Client: The target is a stress-response A/B barrel domain-containing protein from Sporothrix, possibly just one domain of it. Where does my 88-residue minibinder sit?

Target: MTITHVVLLQFKDSADAEGLKAGLEQFLNLTQTCVHPTTQKPYVLSMQGGKDTSIEHFQNGHTHAFVAEFATVEDLEYYVKEDPVHQAFLRDTFPLVEKITTMNFESGKL

Starting binder: GALVALIEGMNPDGDLSRIRPRVMAGVFEVEESEDLEAALAEMERAIELLKEKRRQSHRNKRQIQYFVDEAEIARRKIRERMAARAAQ

Here is the predicted structure of the unmutated complex.
């Protein structure tokens, strides 16, 4: 059973469009660039994401959503706390972000 | 500096989803500064203030602890750069 990591982002209105697109493409590419320190192999199982296209308009200002999958809690913990590629991504991205909301879950655990 | 001022104005029980990107951008900016003495002083003050905000918080102690942890990592990196400079 995988761990699902959900990220909702509101990017600043002033965010540079070229820099934003590059950052979002980098986010999607973390499945290739984030590697586990022990195995040196990719450990982010998937990353899906994109710009909000909701028609209900209850996204609460969030402009983009990303959903990642991890095989274990330990992999998610490494991603969040340690992974230098993820940390560099955060360093490049947070200046463009107005608001961030995150959740984690295992499917079916209610 | 700017990071300390941001933390000073933080409502410890507010909605930190808007504060997290600003605090983290500030932590990274201070960490990358070439003025290592000023960067260390700013980060040490930031850590002190974050711990006070954590003490004051009723709702957000874990979120503020995340900021403390990140700032402490940044401080370690600044100290490592200072040690490397001194060894040259």
């Amino acid at each position: 059973m995988t761990i699902t990591h959900v990220v909702l982002l509101q990017f600043k209105d002033s965010a540079d469009a070229e820099g934003l697109k590059a950052g979002l493409e980098q986010f999607l590419n973390l499945t290739q660039t984030c590697v586990h320190p022990t195995t040196q192999k990719p450990y982010v199982l998937s990353m899906q994401g994109g710009k909000d296209t909701s028609i209900e308009h209850f996204q609460n200002g969030h402009t983009h959503a990303f959903v990642a999958e991890f095989a274990t809690v330990e992999d998610l913990e490494y991603y969040v706390k340690e992974d230098p590629v993820h940390q560099a991504f955060l360093r490049d991205t947070f200046p463009l972000v107005e608001k961030i909301t995150t959740m984690n879950f295992e499917s079916g655990k209610l | 500096g700017a990071l300390v001022a941001l933390i000073e104005g933080m409502n410890p029980d507010g909605d930190l989803s808007r504060i997290r990107p600003r605090v983290m951008a500030g932590v990274f900016e201070v960490e990358e500064s070439e003025d290592l003495e000023a960067a260390l002083a700013e980060m040490e003050r930031a850590i002190e203030l974050l711990k006070e905000k954590r003490r004051q918080s009723h709702r957000n102690k874990r979120q503020i602890q995340y900021f403390v942890d990140e700032a402490e990592i940044a401080r370690r990196k600044i100290r490592e750069r200072m040690a490397a400079r001194a060894a040259q």

Consultant: Its helix 2 lies across a helical stretch of the target, including R91, F94 and P95, and a strand carrying E98, K99 and I100. All structures and binding changes here are computational predictions, not observations.

Client: Binder A25, in helix 2, touches target P95. Any binding penalty from A to V at position 25?

Consultant: None; it's a predicted bonus. Valine reaches target F94 too, probably covering more hydrophobic surface. This variant becomes the parent, the design that further mutations build on.

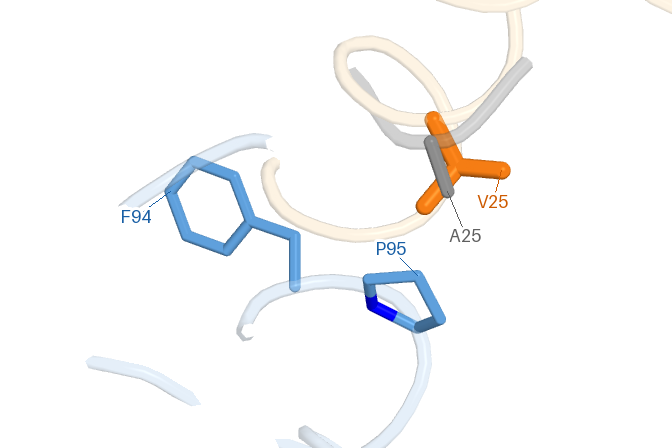
A to V at position 25 by target F94 and P95, with the old side chain gray, the new orange and target residues blue. The close-ups each come from a single predicted structure, whose polar contacts are dashed; the text goes by what most predictions agree on, which may be fewer bonds.

Client: Binder E70, in helix 4, grazes target Q87. Does E to Y at position 70 improve binding?

Consultant: No, predicted binding stays about the same. Tyrosine hydrogen-bonds to the target's V80 backbone, but binder E32 loses its packing against target R91, perhaps offsetting that. The parent stays.

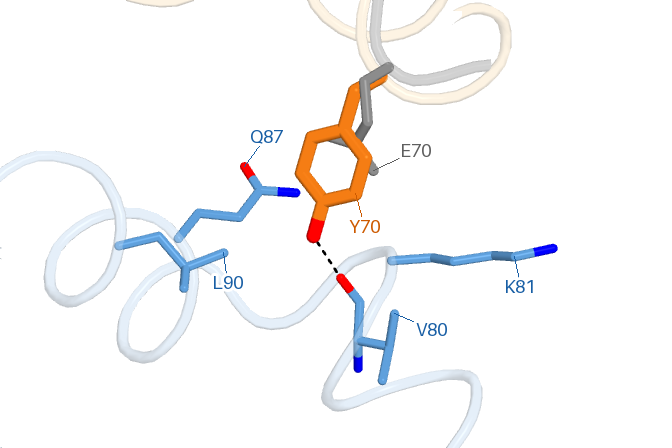
E to Y at position 70, with target V80 and Q87.

Client: Nearby, binder Y66 has no steady contact. Would Y to F at position 66, together with E to Y at position 70, hurt?

Consultant: No, it's predicted to help, and both join the parent. F66 rests against target V80 and K81, while Y70 packs and hydrogen-bonds with target Q87. Binder I73 also meets target K81, and binder R76 pairs with target E82. Since Y70 alone changes little, phenylalanine looks decisive, perhaps because a ring without a hydroxyl suits that patch.

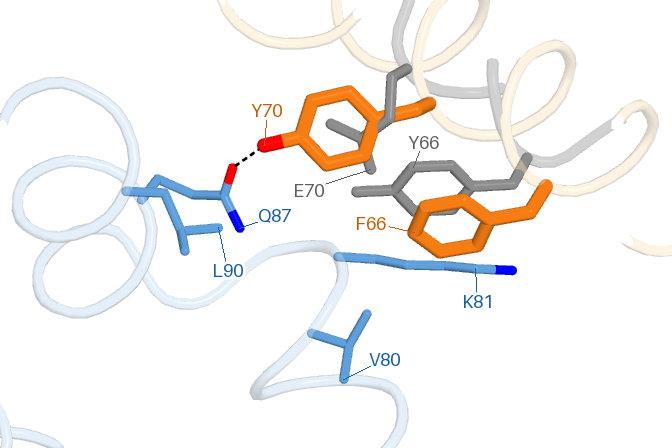
Y to F at position 66 and E to Y at position 70, with target V80, K81 and Q87.

Client: Binder R20, in helix 2, leans on target I100. In which direction does R to Y at position 20 push binding?

Consultant: Nowhere, in the prediction. Tyrosine touches the same residue, apparently no better than arginine's carbon chain. R20 stays.

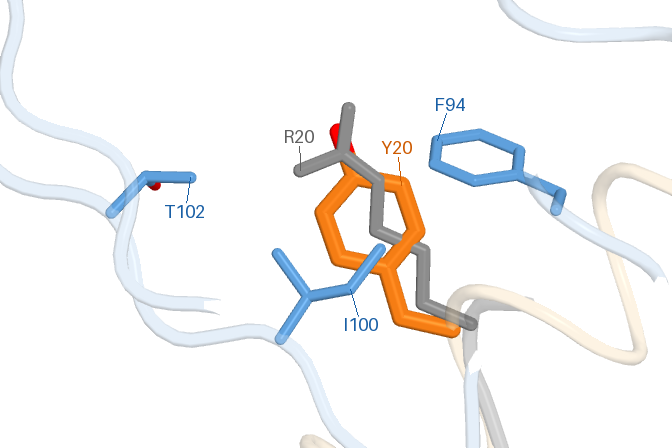
R to Y at position 20, with target F94, I100 and T102.

Client: Binder S17, in helix 2, touches target K99 and hydrogen-bonds backbone to backbone with I100. If I introduce S to E at position 17, does binding go down?

Consultant: No, it's expected to hold steady. Glutamate keeps both contacts and adds packing and a hydrogen bond with target T101. Perhaps the backbone bond matters more than the side chain. S17 stays.

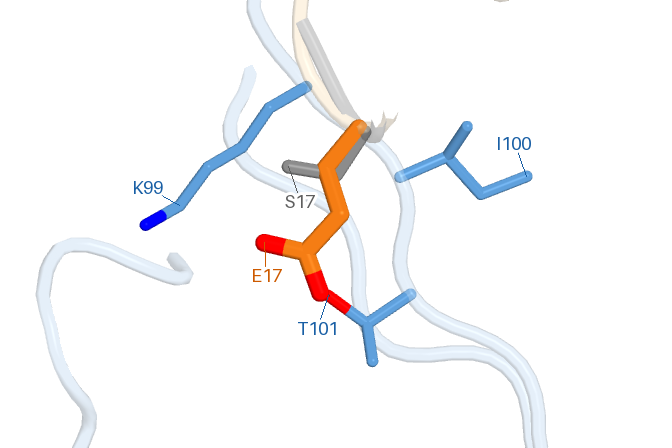
S to E at position 17, with target K99, I100 and T101.

Client: In helix 4, binder D69 forms a salt bridge with target K81, and binder Y70 engages target Q87. Any penalty from D to Q at position 69 plus Y to N at position 70?

Consultant: None predicted, and no bonus either. Q69 only brushes target K81, N70 has no steady partner, and binder F66 loses K81. Those contacts seem dispensable here. The parent is unchanged.

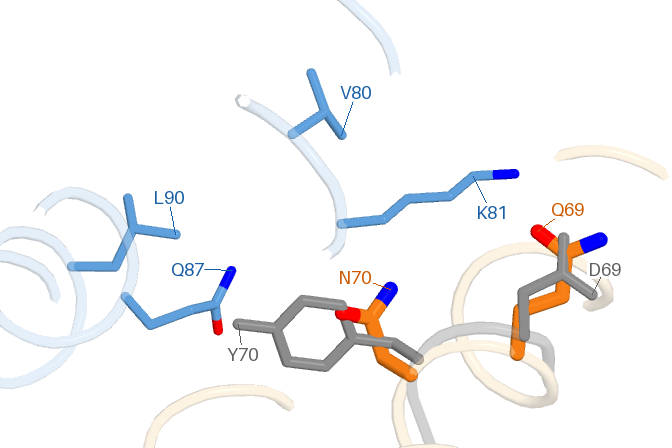
D to Q at position 69 and Y to N at position 70, with target K81 and Q87.

Client: Given that bridge to target K81, does D to E at position 69 make the binder bind better?

Consultant: No, computed binding is about level. The longer acid keeps the bridge, so extra reach apparently adds nothing. D69 stays.

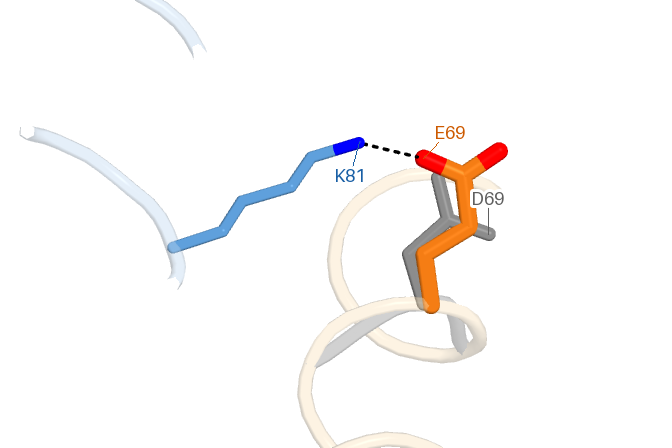
D to E at position 69, with target K81.

Client: Binder E31, in helix 2, hardly reaches target R91. Would E to L at position 31 hurt?

Consultant: No, it's expected to help, actually, and L31 enters the parent. Leucine has no steady target contact, so contacts don't explain the gain. It might stabilize the helix.

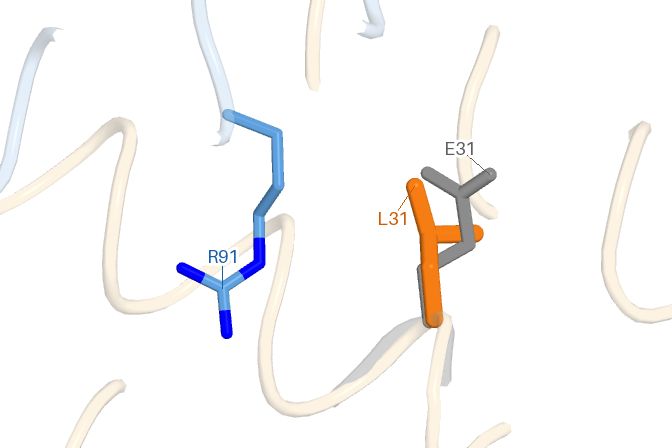
E to L at position 31, with target R91.

Client: Binder F28, in helix 2, lies against target L90 and R91. Which way does F to M at position 28 push binding?

Consultant: Downward, by prediction. Methionine keeps both neighbors, and binder E29 even gains a salt bridge to target R91. A flat, rigid ring probably fits this surface better than a flexible chain. F28 stays.

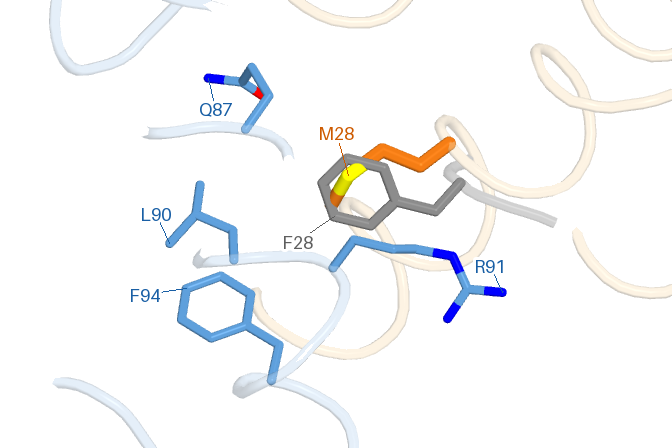
F to M at position 28, with target L90 and R91.

Client: Binder A38, in helix 3, sits off the interface. With A to E at position 38, does binding drop?

Consultant: No, modelled binding holds steady, probably because glutamate doesn't reach the target either. The parent keeps alanine.

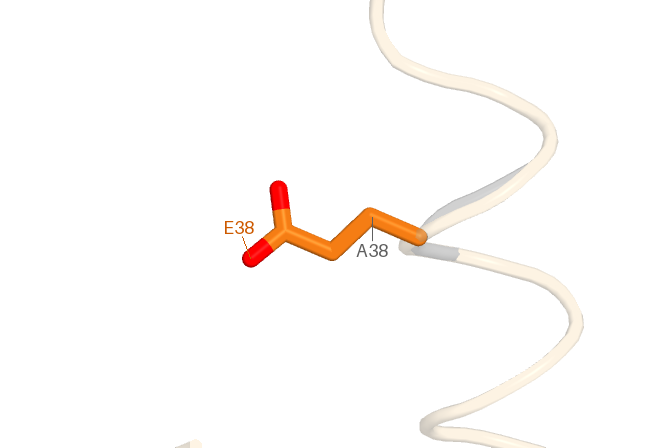
A to E at position 38, with no target residue close enough to draw.

Client: Back to binder S17, beside target K99 and bonded to the I100 backbone. Any penalty from S to T at position 17?

Consultant: Neither penalty nor bonus is predicted. Threonine adds packing against target I100 and preserves the backbone bond, which again may be what counts. It isn't carried forward.

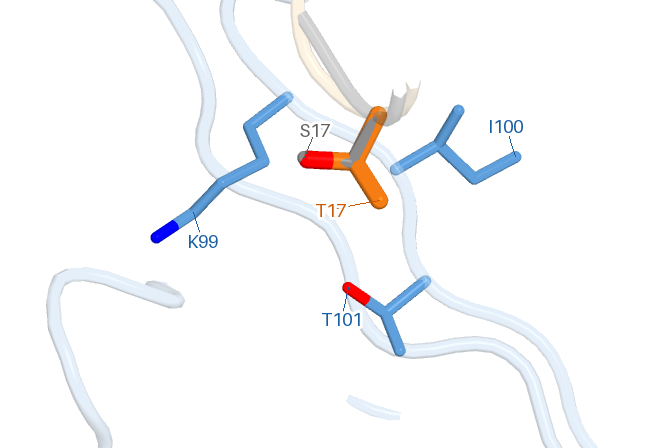
S to T at position 17, with target K99, I100 and T101.

Client: Binder E32, in helix 2, packs and forms a salt bridge with target R91, while binder D69 pairs with target K81. Does E to Y at position 32 plus D to Q at position 69 improve binding?

Consultant: No, predicted binding is far worse, and the parent stands. The variant can't be placed reliably on the target, so its contacts are unknown. Q69 is tolerated in an earlier pair, which casts suspicion on replacing E32 with a bulky, uncharged ring, but the combination could be responsible.

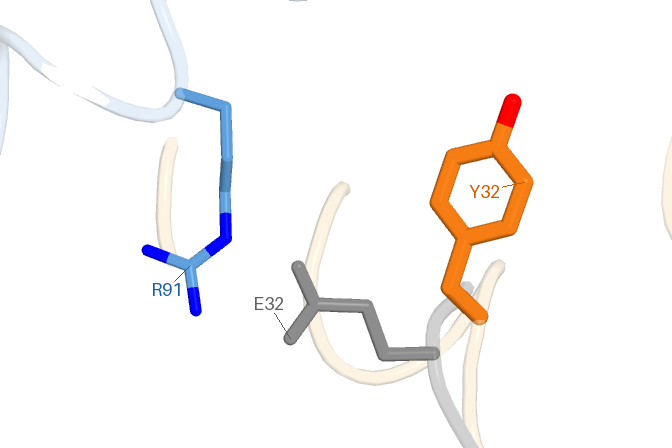
E to Y at position 32, laid onto the parent's pose, with target R91.

Client: Binder R18, in helix 2, bridges to target E98 and touches the like-charged K99. Would R to H at position 18 hurt, along with E to Q at position 32, the partner of target R91?

Consultant: Yes, it's predicted to hurt, so neither is kept. H18 hydrogen-bonds to target E98 and still touches K99, while Q32 only skims target R91. Binder R22 picks up a bridge to target E98, and binder P21 loses target F94. Losing the original charge pairs is a plausible cause, though neither mutation is isolated.

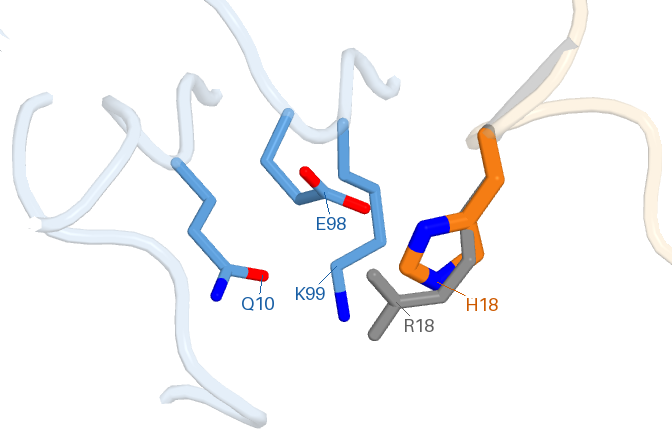
R to H at position 18, with target Q10, E98 and K99.

Client: Binder Y70 packs and hydrogen-bonds with target Q87. In which direction does Y to S at position 70 push binding?

Consultant: Predicted binding stays put. Serine makes no lasting contact, further suggesting that F66 underlies the earlier helix 4 gain. The parent retains Y70.

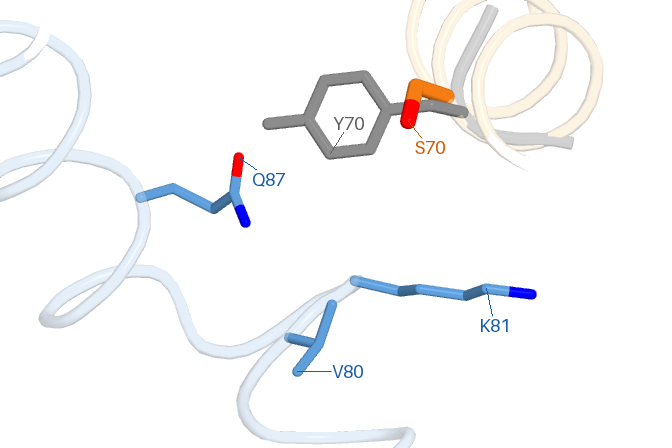
Y to S at position 70, with target V80, K81 and Q87.

Client: Binder V25 touches target F94 and P95, and binder F28 touches target L90 and R91. If I introduce V to F at position 25 and F to Q at position 28, does binding go down?

Consultant: Yes, it's predicted to drop. F25 touches target R91 and P95 but misses F94. Q28 hydrogen-bonds to target Q87 and keeps R91 but leaves L90. Poorer hydrophobic fit may outweigh the new hydrogen bonds here and elsewhere, though the blame can't be divided. The parent stays.

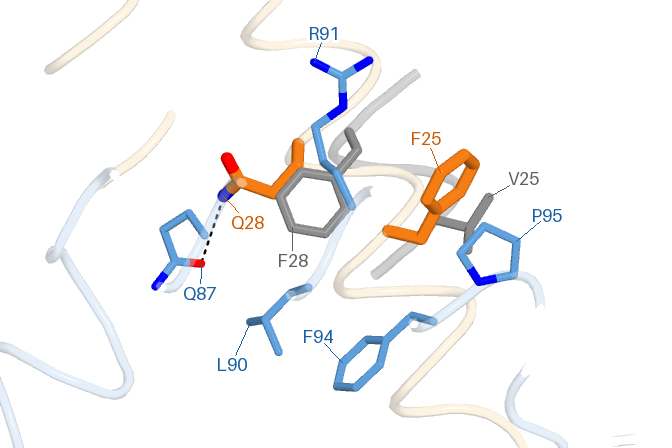
V to F at position 25 and F to Q at position 28, with target Q87, L90, R91, F94 and P95.

Client: Binder L6, in helix 1, has no stable target contact. Any penalty from L to A at position 6?

Consultant: None computed, and no bonus, although binder F28 gains contact with target Q87. Alanine is also off the interface, which likely explains it. L6 stays.

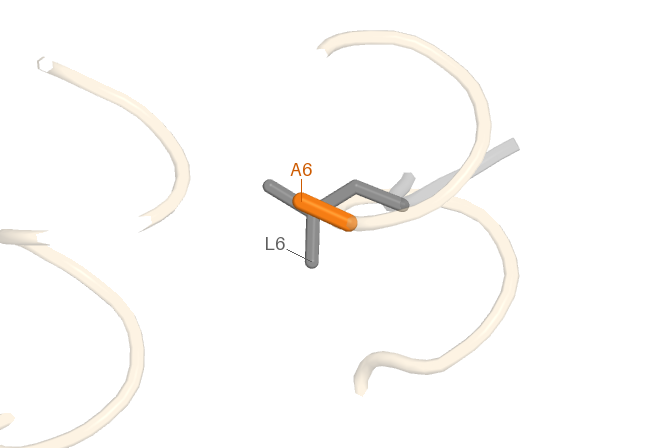
L to A at position 6, with no target residue close enough to draw.

Client: Binder S17 meets target K99 and I100, while binder A38 has no target partner. Does S to T at position 17 plus A to E at position 38 improve binding?

Consultant: No, it's predicted to stay about the same, as with each alone. T17 keeps the backbone bond and E38 remains out of reach. Binder E32 loses packing against target R91 but keeps the salt bridge. Neither mutation is adopted.

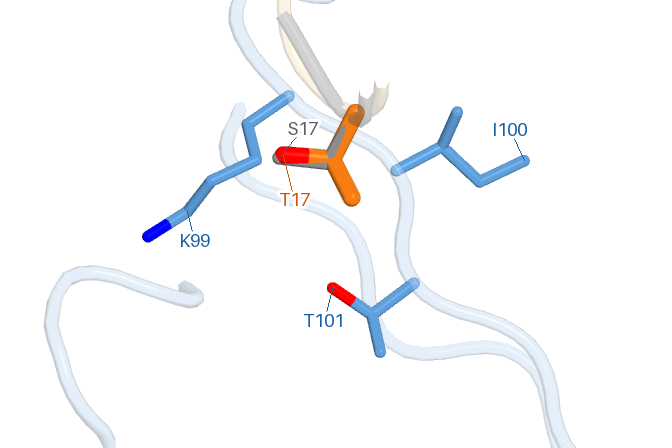
S to T at position 17, beside target K99, I100 and T101.

Client: Binder P21, in helix 2, nestles among target F94, V97 and I100, and binder V25 covers target F94 and P95. Would P to V at position 21 with V to Y at position 25 hurt?

Consultant: Yes, weaker binding is predicted. Yet those contacts persist, V21 adds target K99, and Y25 packs and hydrogen-bonds with target R91. Contacts don't explain the loss; proline's shape may matter, or tyrosine may be too bulky. The parent stands.

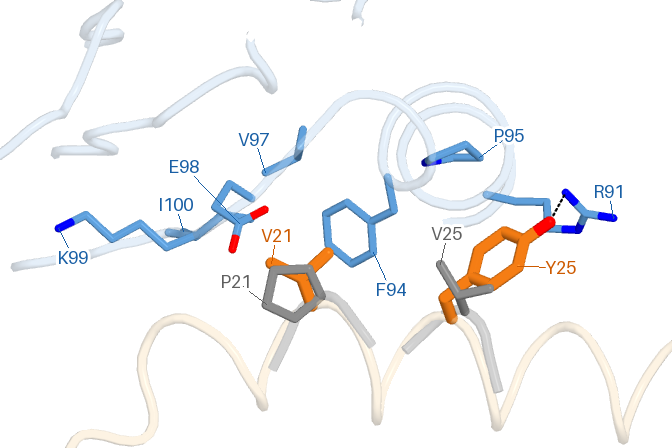
P to V at position 21 and V to Y at position 25, with target R91, F94, P95, V97 and I100.

Client: Binder R76, in helix 4, forms a salt bridge with target E82. Which way does R to H at position 76 push binding?

Consultant: Downward, in the prediction. Histidine makes no steady contact, probably because it is shorter and mostly uncharged. R76 stays.

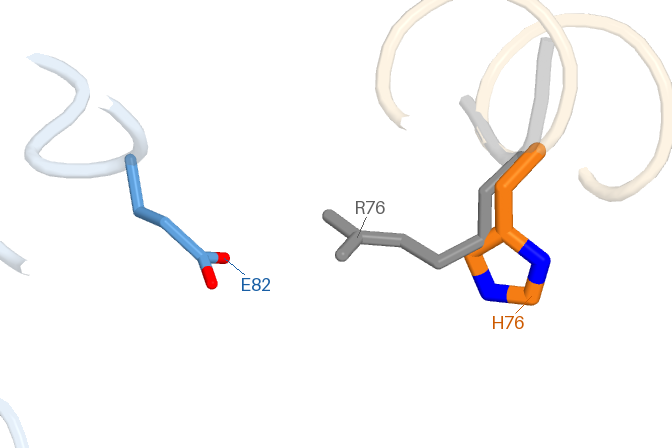
R to H at position 76, with target E82.

Client: Which design comes out best overall?

Consultant: The parent carrying A to V at position 25, E to L at position 31, Y to F at position 66 and E to Y at position 70. Its predicted binding is far better than the starting design's, and its interface is modelled with confidence.

Final binder: GALVALIEGMNPDGDLSRIRPRVMVGVFEVLESEDLEAALAEMERAIELLKEKRRQSHRNKRQIQFFVDYAEIARRKIRERMAARAAQ

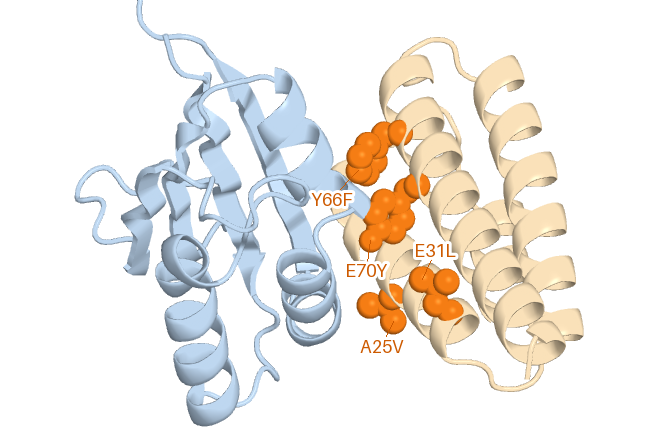
The final complex, with the target pale blue, the binder pale orange and the side chains that differ from the start as orange spheres.

Client: So what does this target want from a binder?

Consultant: The predictions favor a hydrophobic face on binder helix 2, with P21, M24, a compact valine at 25 and an aromatic ring at 28, covering target L90, F94, P95, V97 and I100. On helix 4, they favor phenylalanine at 66 against target V80 and K81. Complementary charges surround these contacts: arginine at 76 for target E82 and, judging only from paired mutations, glutamate at 32 for target R91 and arginine at 18 for target E98. Leucine at binder position 31 is favored without a steady contact.

Binder position 17 keeps its backbone bond to target I100 with every side chain tried, and positions 6, 20, 38 and 70 tolerate the changes tried, as does 69 outside the pairing with Y32. The predictions argue against removing the ring at 28 or the charge at 76 and, less certainly, against neutralizing 18 and 32, replacing P21 or putting large aromatics at 25. Extra hydrogen bonds alone are no reliable route to better predicted binding.